Client: A phenylalanine sits on a helix of my target, the bacterial addiction module toxin RelE, in a site it shares with several basic side chains.

The target sequence is: MHIITRKRLEDFAQAHPDARVSLQHWFTIVRKSDYTSFVELRRTFPSADQVGQFTVFNIGGNKFRLIAAIHYNRKKLYIRHILTHTEYDRGTWRT

My starting nanobody is: DVQLVESGGGLVQPGGSLRLSCAASGFTFSAYDMGWFRQAPGKEREFIGAIIWFDGDTFYAVSVKGRFTISRDNSKNTLYLQMNSLRPEDTAVYYCAAADADRIDKSGRAAYWGQGTLVTVSS

Computed backbone of the complex, before any changes:
């Protein structure tokens, strides 16, 4: 999958150093894979969830959430938000 | 101003080794994918390999895989290409490249290019 953009990953990792290794691991797995559907993606990421048009990944166990828009036919993944679990639970990212 | 300056080129015998360096300035080195390309006389520019800044992973063209190794030193703003088991067909001008897009790829797309350094592999 082509990940857009890696700047969001770096910015979050600088603000939250404890997320860096988990984000790097997630990035490596996703970059090397070409998922065709959410069902196939969930085989690699069993905790991933579909919320409307977005896919939500658990990062660092339950500490962080990565929210992406995935275009399976174009093999592109757009990072929309990277949040702490507290920020995610507030739900402001939905607006 | 962005600068990429390659060095370490020269004449080497077949089976020999050479290490190229690329000194970078004028941008945040640790935030760019970096790569190496080469151009032999009368041929199109060929992708050699790249290093991904976020995870430090590397990937290579089939023609050099197992013989060439890319590394970088963010504290020195320097990209390296270690070339082993050199062959006459490795003779080319070698270019350092940097991409400010999401990745550097085989299409030869990059934001910045160095001037090149000549490597000649001959007995």
């Amino acid at each position: 999958m082509h990940i857009i953009t890696r700047k969001r990953l770096e910015d979050f990792a600088q603000a939250h150093p404890d997320a860096r290794v988990s984000l790097q691991h997630w990035f490596t797995i996703v970059r090397k894979s070409d998922y065709t559907s959410f069902v196939e993606l969930r085989r690699t990421f069993p905790s991933a969830d579909q919320v409307g048009q977005f896919t939500v990944f658990n990062i660092g166990g339950n500490k962080f959430r990565l929210i992406a828009a995935i275009h399976y036919n174009r093999k592109k993944l757009y990072i929309r938000h990277i949040l702490t679990h507290t920020e995610y639970d507030r739900g402001t990212w939905r607006t | 101003d962005v600068q990429l300056v390659e060095s370490g080129g020269g004449l080497v015998q077949p089976g020999g080794s050479l290490r190229l360096s690329c000194a970078a300035s004028g941008f945040t080195f640790s935030a760019y994918d970096m790569g190496w390309f080469r151009q032999a006389p009368g041929k199109e520019r060929e992708f050699i390999g790249a290093i991904i800044w976020f995870d430090g992973d590397t990937f290579y063209a089939v023609s050099v895989k197992g013989r060439f190794t890319i590394s970088r030193d963010n504290s020195k703003n320097t990209l390296y290409l270690q070339m082993n088991s050199l062959r006459p067909e490795d003779t080319a001008v070698y270019y350092c490249a940097a991409a400010d897009a999401d990745r550097i790829d085989k299409s030869g797309r990059a934001a910045y290019w160095g001037q090149g350094t000549l490597v000649t592999v001959s007995s």

How do they meet?

Consultant: Every structure and binding effect here is a computed judgement, drawn from how a predicted interface is rated rather than from measurement. Numbering runs sequentially along each chain, not by an antibody scheme.

Your phenylalanine is target Phe27, and the binder's CDR2 covers it with Ile52, Phe54 and Asp55. Around it, binder Asp33 forms a salt bridge with target Arg6, while binder Asp55 and Asp57 pair with target Arg31.

Client: What happens with Trp53 to Asp and Phe54 to Tyr in CDR2?

Consultant: The mutant ranks worse than the parent, meaning the best design so far. Trp53 lies against target Arg6 and Glu10, and Phe54 against Leu9, Glu10, Leu23, Gln24 and Phe27. The mutant has no reliable placement, so I can only infer a cost from losing the indole or bringing a hydroxyl into a largely nonpolar patch.

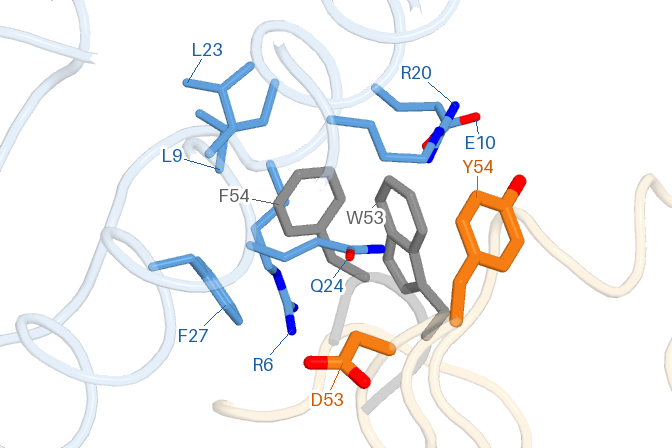
Trp53 to Asp and Phe54 to Tyr, laid onto the parent's pose, with old side chains gray, new ones orange and target residues, including Arg6, Glu10 and Phe27, blue. Here and below, any dashes link polar atoms that lie close in one sampled model; some don't hold up in repeat predictions, and the text doesn't count them.

Client: And Phe54 to Ile with Asp57 to Ala?

Consultant: This is a poorer predicted binder, with an uncertain pose. Isoleucine stays hydrophobic but may not fill the space of the flat ring, and alanine cannot keep Asp57's salt bridges to target Arg31 and Lys32. The two effects cannot be separated here.

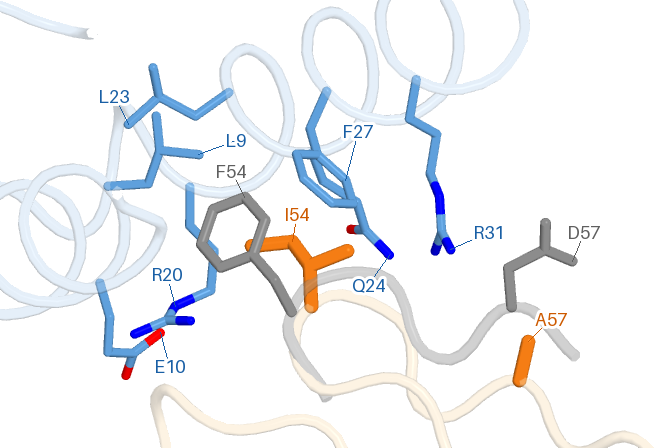
Phe54 to Ile and Asp57 to Ala, with target Leu9, Leu23, Phe27 and Arg31.

Client: What about Asp57 to Ile, with Asp102 to Glu in CDR3?

Consultant: It ranks better, and both edits pass into the parent. Ile57 gives up the two salt bridges and only grazes target Thr28 and Arg31. Glu102 loses the backbone hydrogen bond that Asp102 makes to target Arg6 and finds no stable partner.

The gains lie elsewhere: binder Ala31 bonds through its backbone to target Arg6, Ile52 reaches target Arg31, and Trp53 reaches target Leu9. The loops may settle more favorably, though neither edit can take sole credit.

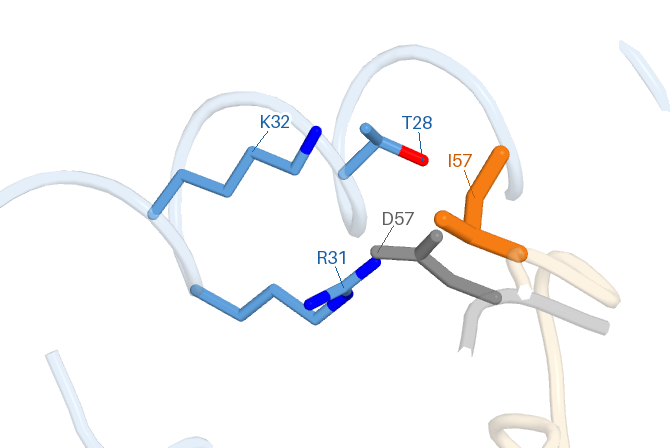
Asp57 to Ile beside target Thr28, Arg31 and Lys32.

Client: How does Asp33 to Lys in CDR1 fare alongside Ile52 to Glu?

Consultant: It is predicted to bind far worse, and no dependable complex emerges. Lysine puts a positive charge where Asp33 pairs with target Arg6, and glutamate puts a negative one where Ile52 rests on target Phe27 and Arg31. Repulsion and lost hydrophobic contact are both plausible.

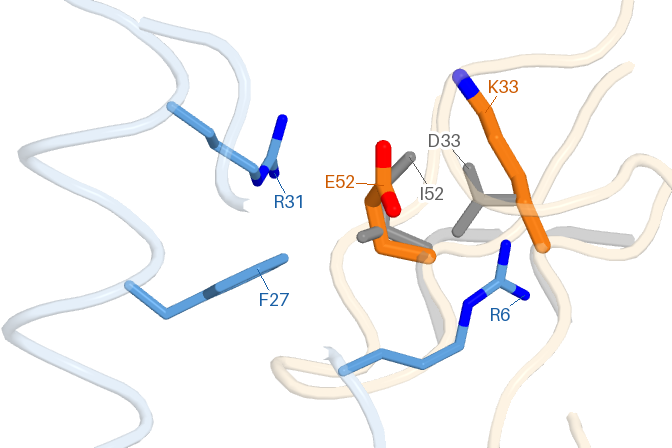
Asp33 to Lys and Ile52 to Glu, with target Arg6, Phe27 and Arg31.

Client: Suppose the binder takes Ala31 to Ser and Phe54 to Gly?

Consultant: That pair is predicted to be strongly deleterious. Ala31 meets target Arg6 through its backbone, which serine could also do. Glycine removes the whole ring from target Leu9, Ala13, Leu23, Gln24 and Phe27 and makes the loop more flexible. It is the likelier cause, although the new contacts are unresolved.

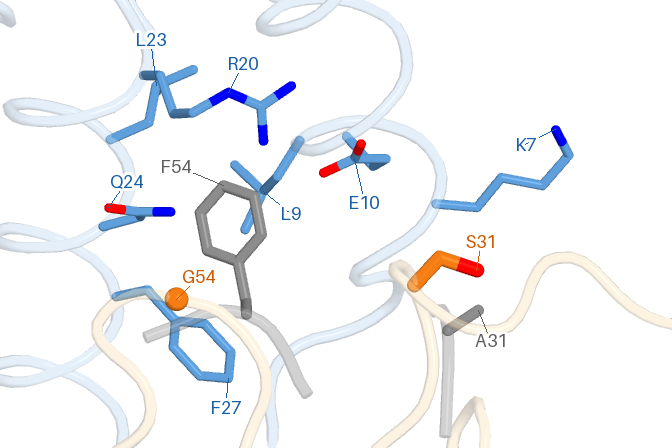
Ala31 to Ser and Phe54 to Gly, with target Lys7, Leu9, Leu23 and Phe27.

Client: What of Phe59 to Asn in CDR2 and Asp100 to Tyr in CDR3?

Consultant: The mutant ranks worse. In the parent, Phe59 has no lasting contact and Asp100 bonds to target Arg6 through its backbone. Without a trustworthy new pose, the contacts explain little, though losing an acid near that arginine may matter.

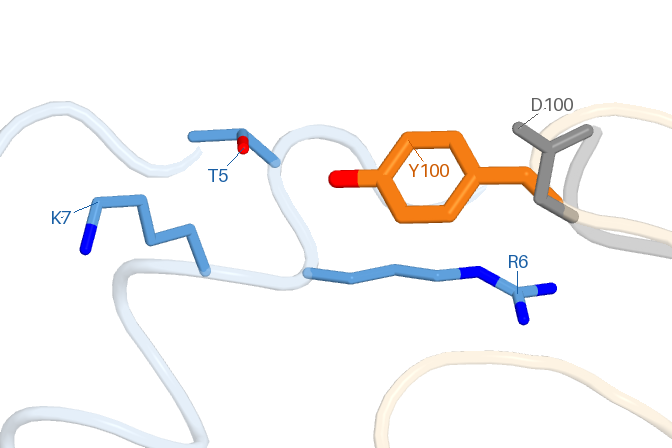
Asp100 to Tyr near target Thr5, Arg6 and Lys7.

Client: And Ile52 to Leu with Trp53 to Gln?

Consultant: This is a far poorer predicted binder, which cannot be placed with confidence. Glutamine lacks the broad face that Trp53 presents to target Arg6, Leu9 and Phe27. Leucine branches differently from Ile52, which could disturb the fit against target Phe27 and Arg31.

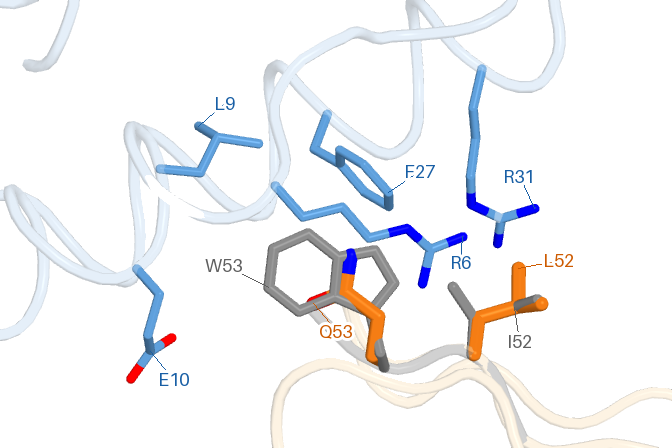
Ile52 to Leu and Trp53 to Gln, laid onto the parent's pose, with target Arg6, Leu9, Phe27 and Arg31.

Client: What do Asp100 to Glu and Ala101 to Asp do?

Consultant: Together they are predicted to be beneficial, so this mutant becomes the parent. Glu100 keeps the backbone bond to target Arg6. Asp101 loses alanine's backbone bond to target His2 and only brushes His2 and Arg6.

Binder Arg103 now leans on His2, and Phe54 on target Glu10, while Ala31 lets go of Arg6 and Trp53 leaves Leu9 and Phe27. That mixed exchange does not clearly explain the gain; extra negative charge may suit this basic site.

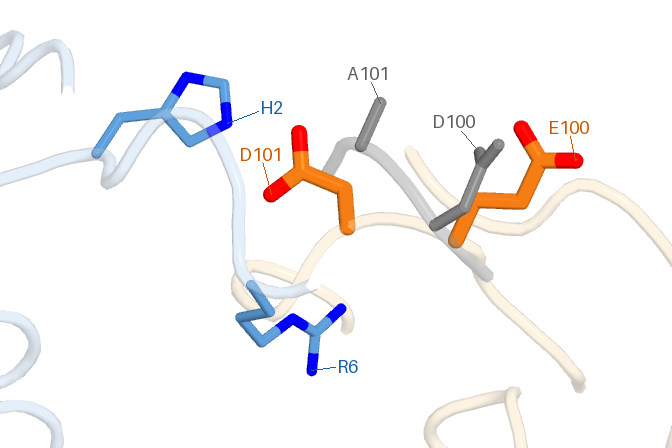
Asp100 to Glu and Ala101 to Asp beside target His2 and Arg6.

Client: In the same loop, how about Glu100 to Leu and Glu102 to Lys?

Consultant: Predicted binding is far worse, and the pose is unsettled. Glu100 has its backbone bond to target Arg6, while Glu102 merely skims target Met1, His2, Ile3 and Arg6. Removing two acids and adding a base probably spoils the charge match there.

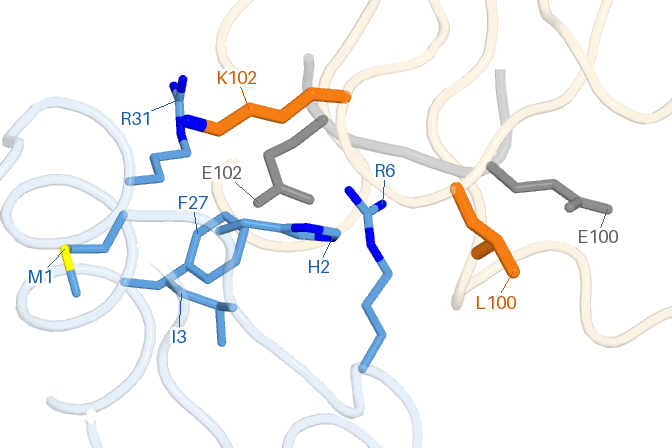
Glu100 to Leu and Glu102 to Lys, with target Met1, His2, Ile3 and Arg6.

Client: What follows from Ile52 to Ala and Asp55 to Gly?

Consultant: The mutant ranks far worse. Both parent residues touch target Phe27, and Asp55 also makes a hydrogen bond to Thr28 and a salt bridge to Arg31. No clear pose remains, but such small replacements presumably strip away both packing and polar anchoring.

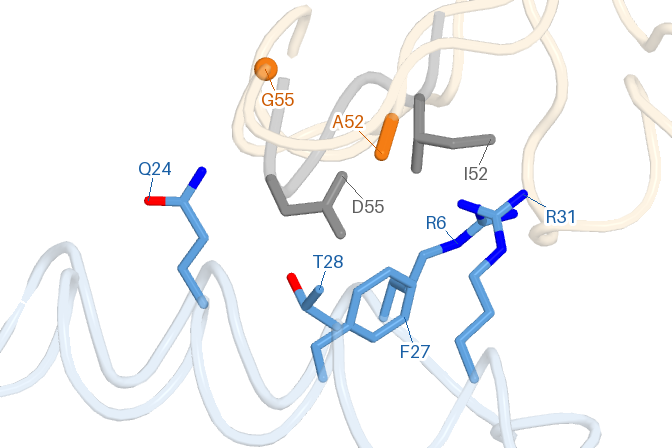
Ile52 to Ala and Asp55 to Gly, with target Phe27, Thr28 and Arg31.

Client: And Glu100 to Gln with Glu102 to Leu?

Consultant: It is a much poorer predicted binder, without a credible placement. Glutamine could in principle keep the backbone bond to target Arg6, and no positive charge is added this time. That suggests the acids themselves matter, though it does not say which one.

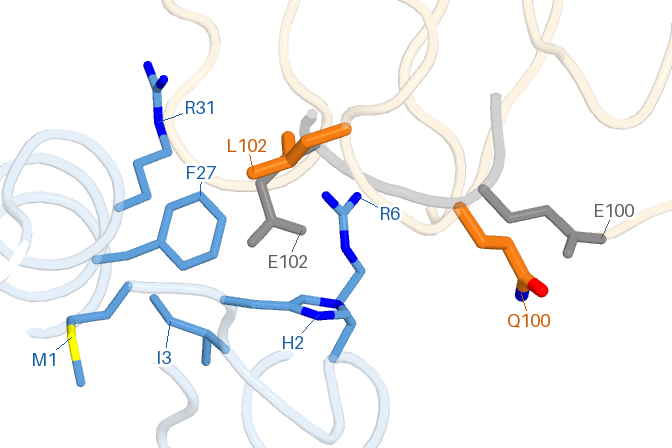
Glu100 to Gln and Glu102 to Leu, with target His2, Ile3 and Arg6.

Client: How do Asp33 to Asn and Ile52 to Tyr compare with the parent?

Consultant: They are predicted to be highly deleterious. Asparagine keeps the shape of Asp33 but lacks the charge for its salt bridge to target Arg6. Tyrosine may be too bulky where Ile52 meets target Phe27. The mutant's geometry is too uncertain to distinguish these explanations.

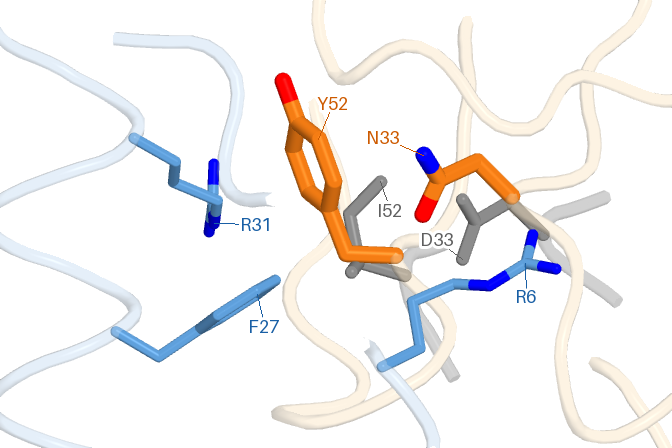
Asp33 to Asn and Ile52 to Tyr near target Arg6, Phe27 and Arg31.

Client: What about Ile52 to Val and Asp55 to Glu?

Consultant: This ranks far worse, with no convincing pose. Both edits preserve chemistry, one removing a carbon and the other adding one. I infer that the fit against target Phe27, Thr28 and Arg31 depends on side-chain length at one or both positions.

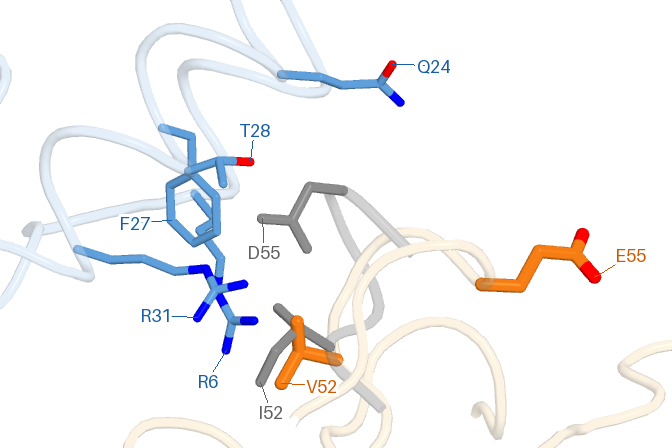
Ile52 to Val and Asp55 to Glu, laid onto the parent's pose, with target Phe27, Thr28 and Arg31.

Client: And Phe59 to Glu, with Arg109 to Glu in CDR3?

Consultant: The mutant is predicted to bind better and takes over as the parent. Where Phe59 has no steady partner, Glu59 forms salt bridges with target Arg31 and Lys32, the pair that Asp57 engages in the starting design. Position 109 makes no consistent contact either way. The bridges are the visible explanation, but the shift in overall charge may also help.

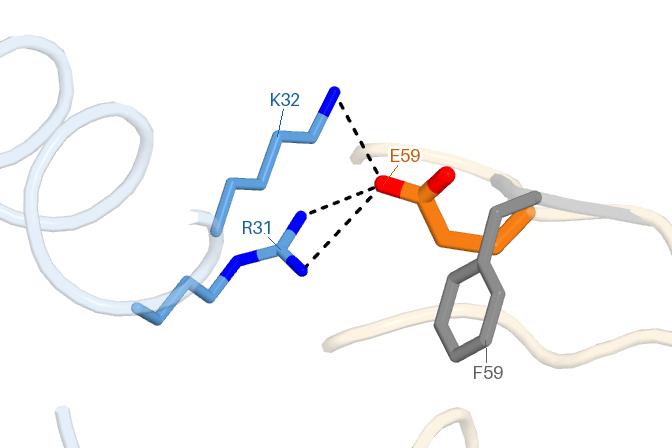
Phe59 to Glu beside target Arg31 and Lys32.

Client: What happens with Ile52 to Ser and Arg103 to Asp?

Consultant: That gives a far poorer predicted binder, whose contacts cannot be read reliably. Serine offers little of Ile52's nonpolar surface to target Phe27 and Arg31, and aspartate may be too short to replace Arg103's packing and hydrogen bond with target His2. Added negative charge is evidently no guarantee.

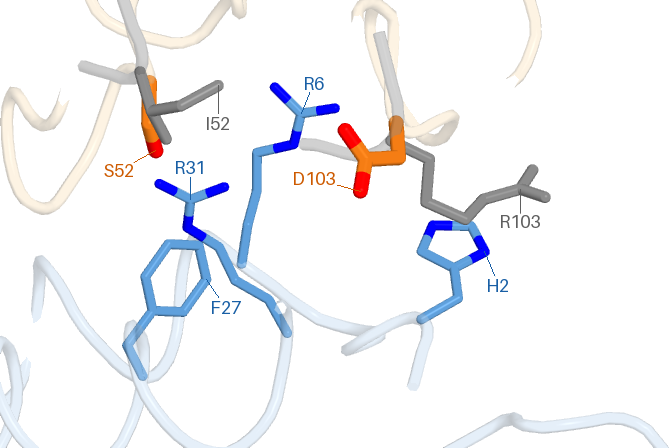
Ile52 to Ser and Arg103 to Asp, with target His2, Phe27 and Arg31.

Client: How about Asp55 to Tyr and Asp101 to Thr?

Consultant: It ranks far worse and has no well-defined pose. Tyrosine cannot reproduce Asp55's salt bridge to target Arg31 and may crowd Phe27 and Thr28. In this parent, Asp101 rests against target His2 and hydrogen-bonds to it, so threonine could cost something too.

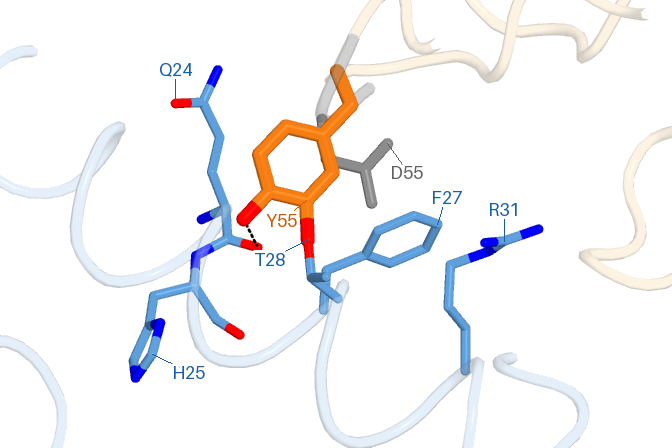
Asp55 to Tyr among target Gln24, Phe27, Thr28 and Arg31.

Client: Which design comes out best overall?

Consultant: The one carrying Asp57 to Ile, Phe59 to Glu, Asp100 to Glu, Ala101 to Asp, Asp102 to Glu and Arg109 to Glu. It ranks far better than the start, and its interface is predicted with moderate confidence.

Its sequence is: DVQLVESGGGLVQPGGSLRLSCAASGFTFSAYDMGWFRQAPGKEREFIGAIIWFDGITEYAVSVKGRFTISRDNSKNTLYLQMNSLRPEDTAVYYCAAAEDERIDKSGEAAYWGQGTLVTVSS

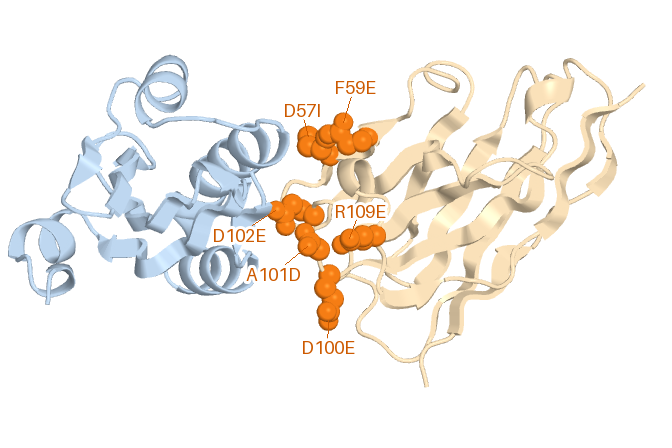
The whole final complex, with the target pale blue, the binder pale orange and side chains that differ from the start as orange spheres.

Client: So what does this target want from a binder?

Consultant: The predictions favor a closely fitted hydrophobic center ringed by acids. In the center, binder Ile52 covers target Phe27 and Arg31, Trp53 lies on Arg6 and Glu10, and aromatic Phe54 spans Leu9, Leu23 and Phe27. Around them, binder Asp33 pairs with target Arg6, the short Asp55 with Thr28 and Arg31, and Glu59 with Arg31 and Lys32.

In CDR3 they favor acids at positions 100 to 102. Glu100 bonds through its backbone to target Arg6, Asp101 joins Arg103 in holding target His2, and Glu102 now bonds to the backbone of target Ile3 while resting on Phe27 and Arg31. Binder Lys106 adds a bond to the backbone of target Arg31.

They argue against resizing residues 52 to 55, making the hydrophobic ones polar, or neutralizing or reversing the acids near target Arg6. Because every mutant carries two edits, that overall pattern is better supported than the verdict on any single position.